The target is the NIF system FeS cluster assembly NifU C-terminal domain-containing protein from Myxococcota.

Target sequence: MDQADALVELLTKIAVPLITIDGGTLHVVEATPARVHLHLGGTYAGCPGNAFVESHLLAPLVRAVFPDATLQVTSGRLRHEGARRLGPATEPMPERTVVLI

Starting minibinder: SSSDLKFALALLQILANAIMLFMPFKFASRGISPEVEEEVRRDFEEAFEEIREEVEEEAEEMSRKELIKKVIDLAAEPVKFFIKVIRKAEEEG

Every structure and every effect on binding described here is a computer prediction, not a measurement.

The first mutant, F22M/S29K/A75G, comes out ahead of the starting binder in the prediction and becomes the reference, the design on which further edits are made and judged. In binder helix 1, F22 lies against target L18, F52, V53 and L57, while the slimmer M22 keeps only F52 and L57. K29 adds a salt bridge to target D22 where serine had no lasting contact, and position 75 in helix 3 only grazes target I14 as either alanine or glycine. Elsewhere, binder R30 gains a hydrogen bond to the backbone of target I21, binder I19 and A76 meet target I14 and K13 respectively, and binder F7 leaves target A64. The new charge pair may help, but no single edit can be given the credit.

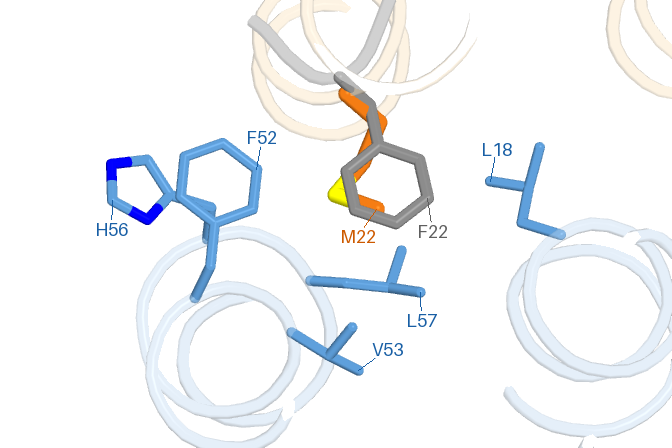
F22M beside target L18, F52, V53, H56 and L57, with the old side chain in gray, the new one in orange and target residues in blue. The close-ups each come from a single predicted structure, whose polar contacts are dashed; some don't hold up in repeat predictions, and the text doesn't count them.

I83V, in helix 3, is predicted to be neutral, so the reference stands. The shorter valine still touches target P17 and I21 but no longer reaches L18, and binder R87 loses target I21. Binder V79 picks up target L18, which may offset these losses.

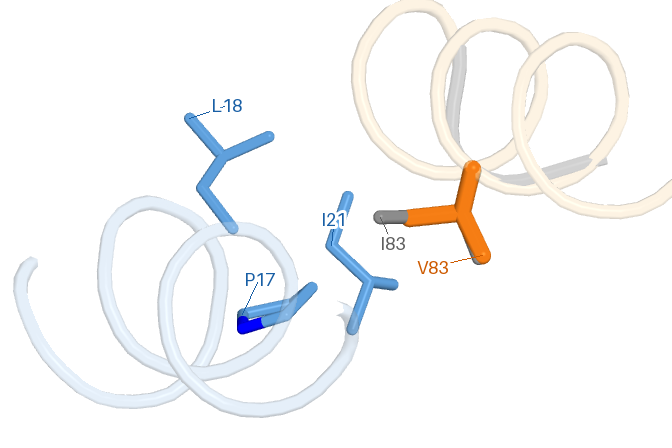
I83V with target P17, L18 and I21.

With L15K, predicted affinity falls, and the edit is dropped. This helix 1 leucine rests on target L10 and I14, whereas lysine retains only I14. The binder also shifts its pose, rearranging several contacts and separating its M22 from target F52. A likely cause is the cost of placing a charge against a hydrophobic patch.

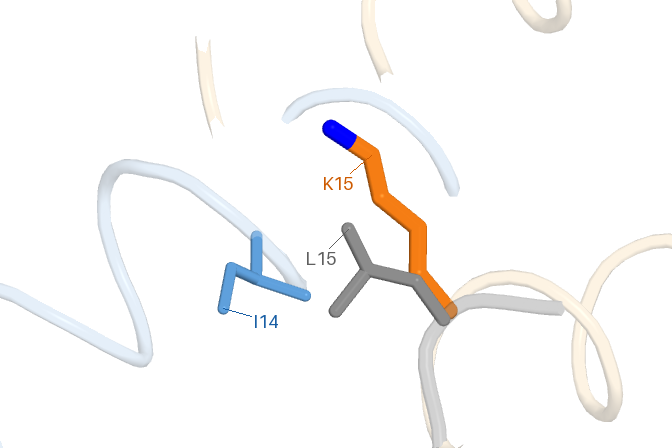
L15K near target I14, with the old binder superimposed on the new pose.

K69A leaves predicted affinity about where it was and is not kept. In helix 3, K69 touches target M1 and forms a salt bridge with target E9, but it also sits near the positive target K13. Alanine merely brushes M1. Removing an attraction and a repulsion together may leave little net change.

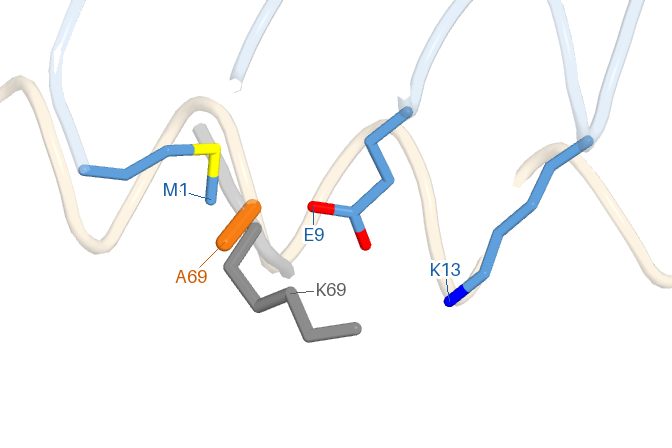
K69A with target M1, E9 and K13.

L15I is predicted to be beneficial and joins the reference. Isoleucine contacts the same target residues as leucine, L10 and I14. Nearby, binder I14 gains target L61, while binder I19 loses target I14. Unlike lysine, isoleucine keeps the site hydrophobic, and branching closer to the backbone may give it a better fit than leucine.

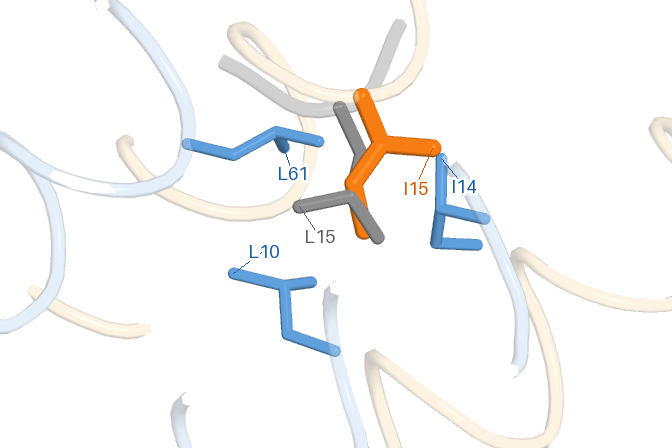
L15I among target L10, I14 and L61.

Predicted affinity rises with I14T, the neighbouring position in binder helix 1, and this mutant becomes the reference. Threonine sits against target P60, L61 and A64, just as isoleucine does. It has similar branching but is smaller and more polar. The unchanged contacts do not explain the gain.

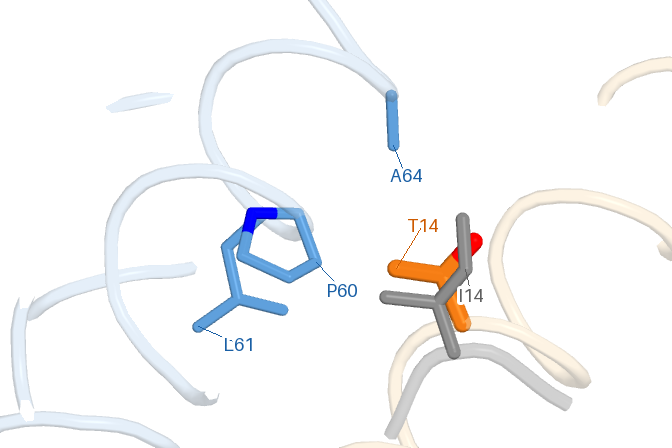
I14T facing target P60, L61 and A64.

The K80H mutant comes out level in the prediction, and lysine stays. Neither side chain at this helix 3 position makes a persistent contact with the target, so giving up most of the positive charge there appears to matter little.

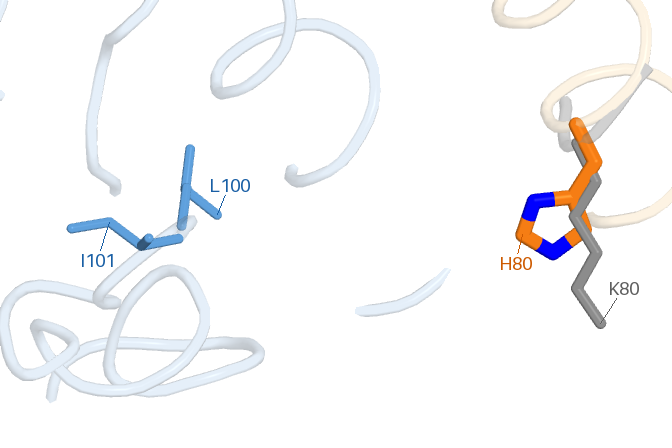
K80H with target L100 and I101.

M22F/D73Y/F82W is predicted to be deleterious, and none of its edits is carried forward. Phenylalanine at 22 adds target V53 and H56 to methionine's partners, F52 and L57. In helix 3, D73 has a salt bridge to target K13 and an unfavourable neighbour in target E9; tyrosine instead lies against both and hydrogen bonds to E9. W82 touches target L18, as F82 does. Meanwhile, binder K69 loses its salt bridge to target E9 along with its proximity to K13, and binder V79 loses target I14. The larger rings may disturb the surrounding fit, though their effects cannot be separated. New contacts at the edited sites do not guarantee a better prediction.

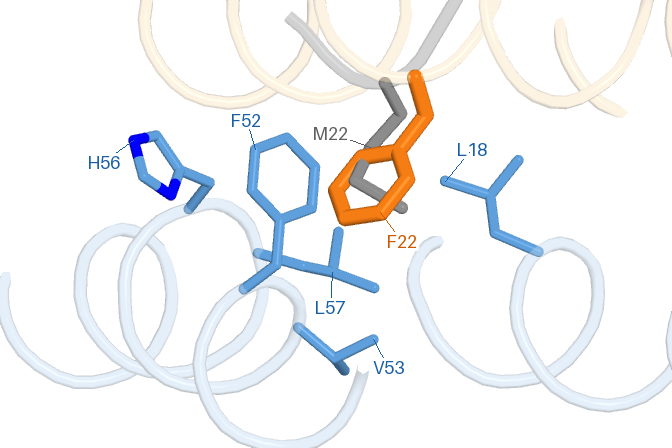
M22F with target L18, F52, V53, H56 and L57.

For L74K, the predicted effect is neutral, and the reference is unchanged. Although position 74 follows two interface residues in helix 3, neither leucine nor lysine there engages the target steadily. This probably explains why a new charge is tolerated here but not at position 15.

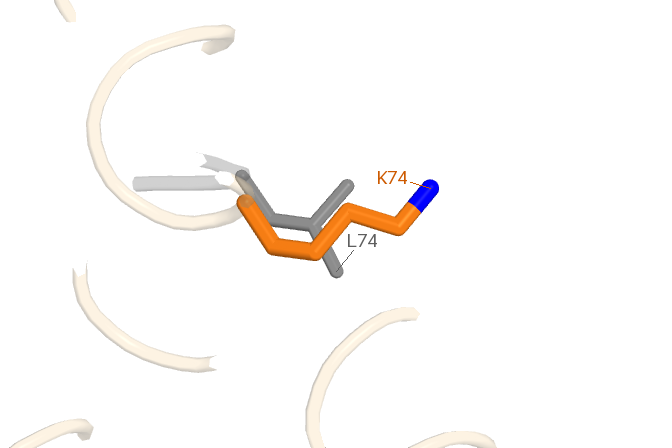
L74K, with no target residue near enough to be drawn.

K6R makes no appreciable difference to predicted affinity and is set aside. The edit preserves a positive charge early in helix 1, where neither side chain has a regular partner on the target.

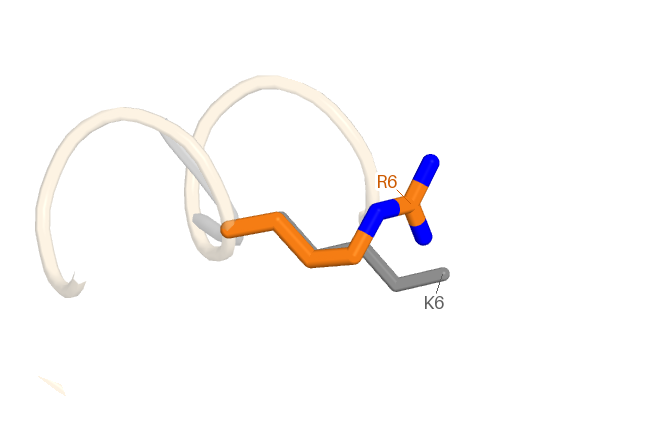
K6R, with the old binder overlaid on the new pose and no target residue close enough to show.

K26L ties with the reference in the prediction and is not adopted. In helix 1, K26 hydrogen bonds to the backbone of target L18 and lies against target D22, forming a salt bridge. Leucine trades all this for a hydrophobic contact with target I21, while binder F25 gains target Y44 and binder V79 gains target L18. The added nonpolar contacts may compensate, especially as binder K29 and R30 still pair with D22.

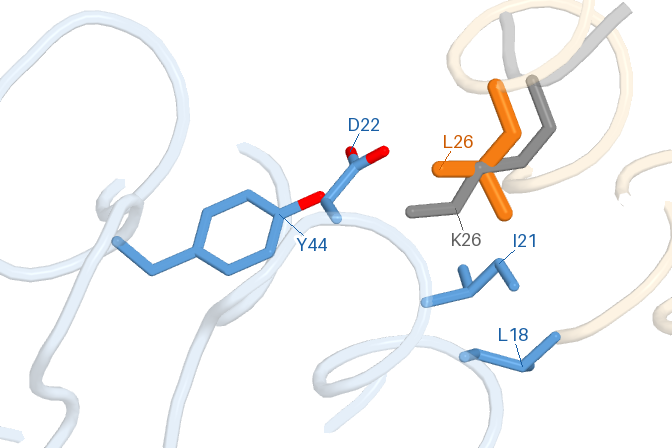
K26L with target L18, I21, D22 and Y44.

Predicted affinity holds steady with K29N, so the reference keeps its lysine. Asparagine gives up the salt bridge to target D22 and forms nothing lasting in its place. With binder K26 and R30 already on that carboxylate, another positive charge seems to add little. This is also a reason not to attribute the first mutant's gain to S29K alone.

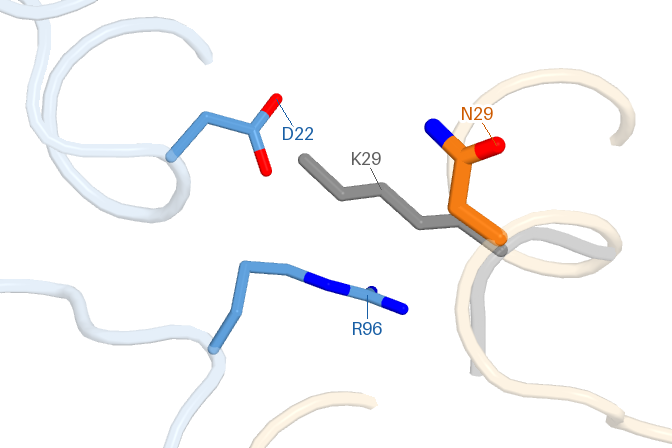
K29N near target D22 and R96.

E35Q/V85T/E91A is predicted to be neutral and is left behind. Position 35 is in helix 2, positions 85 and 91 are in helix 3, and none contacts the target consistently before or after the edits. Binder K29 settles against target D22, but the interface otherwise seems indifferent to the lost negative charges and the added hydroxyl.

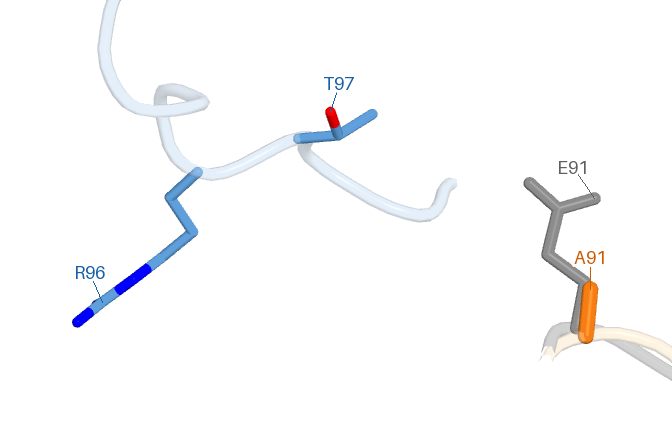
E91A with target R96 and T97.

The K26W mutant comes out behind in the prediction and is discarded. Tryptophan touches target L18 and hydrogen bonds to target D22, but it lacks lysine's salt bridge and its bond to the L18 backbone. Binder V79 also gains target L18. Lost charge alone is an unlikely explanation, since leucine is tolerated at 26. The bulky, rigid ring may simply suit this site less well.

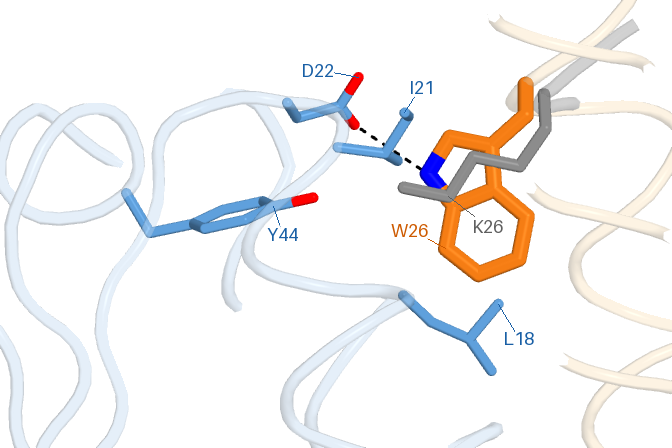
K26W beside target L18, I21, D22 and Y44.

With K26R, predicted affinity falls, and lysine again remains. Arginine preserves the hydrogen bond to the target L18 backbone and the salt bridge with target D22, and it adds a hydrogen bond to target Y44. These contacts do not account for the decline. One reading that fits leucine, tryptophan and arginine alike is that the site disfavours side chains larger than lysine.

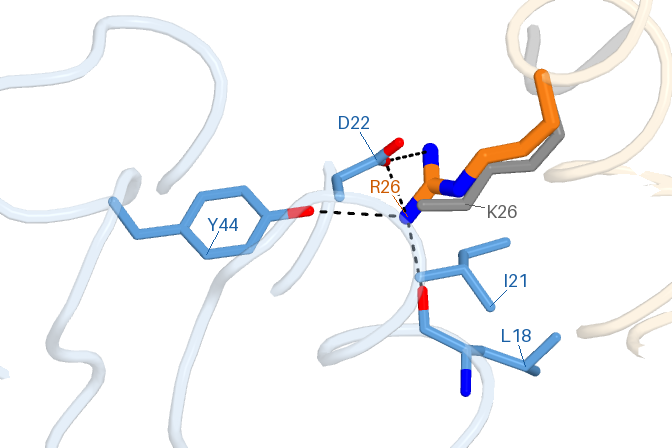
K26R among target L18, I21, D22 and Y44.

K69Y comes out even with the reference in the prediction and is not retained. Tyrosine loses the salt bridge to target E9 and escapes the like charge of target K13. It rests instead on target A6 and E9 and hydrogen bonds to the A6 backbone. Together with K69A, this suggests that position 69 accepts quite different side chains.

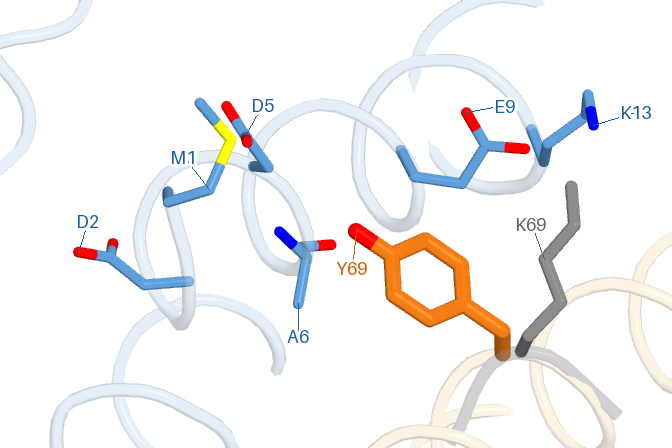
K69Y with target M1, D2, D5, A6, E9 and K13.

The best design carries I14T/L15I/F22M/S29K/A75G. It comes out far ahead of the starting binder in the prediction, and its interface is modelled with confidence.

Final sequence: SSSDLKFALALLQTIANAIMLMMPFKFAKRGISPEVEEEVRRDFEEAFEEIREEVEEEAEEMSRKELIKKVIDLGAEPVKFFIKVIRKAEEEG

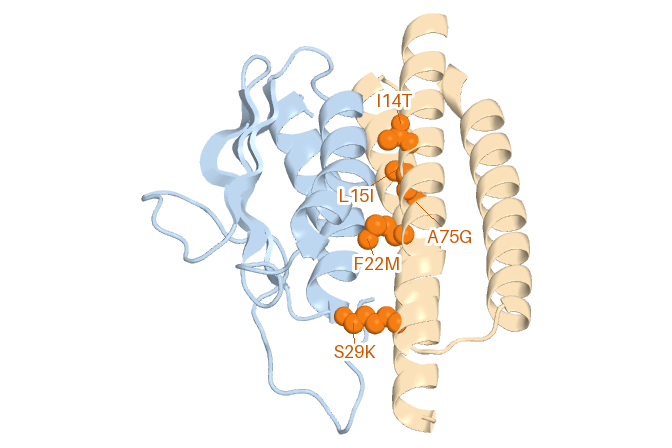
The final complex, with the target in pale blue, the binder in pale orange and side chains that differ from the start as orange spheres.

The predictions favour a binder that covers this target's hydrophobic surface with helices 1 and 3. On helix 1, L11 and I15 meet target L10, with I15 also on target I14, while L21, M22 and F25 cover target F52, H56 and L57. On helix 3, I72, V79, F82, I83 and I86 follow the target from L10 through I14, P17 and L18 to I21. The clearest preferences are for hydrophobic isoleucine at binder position 15 and the smaller threonine at 14, facing target P60, L61 and A64. Methionine at 22 is supported only in combination with other edits, and valine can stand in at 83.

Around this core, the favoured design sets K26, K29 and R30 against target D22, K69 against target E9, and D73 against target K13. The salt bridges from 26, 29 and 69 can each be given up singly with little predicted cost, and the edits tried away from the interface change little. The predictions argue against lysine at 15, against tryptophan or arginine at 26, and against introducing the larger aromatic side chains at 22, 73 and 82 together.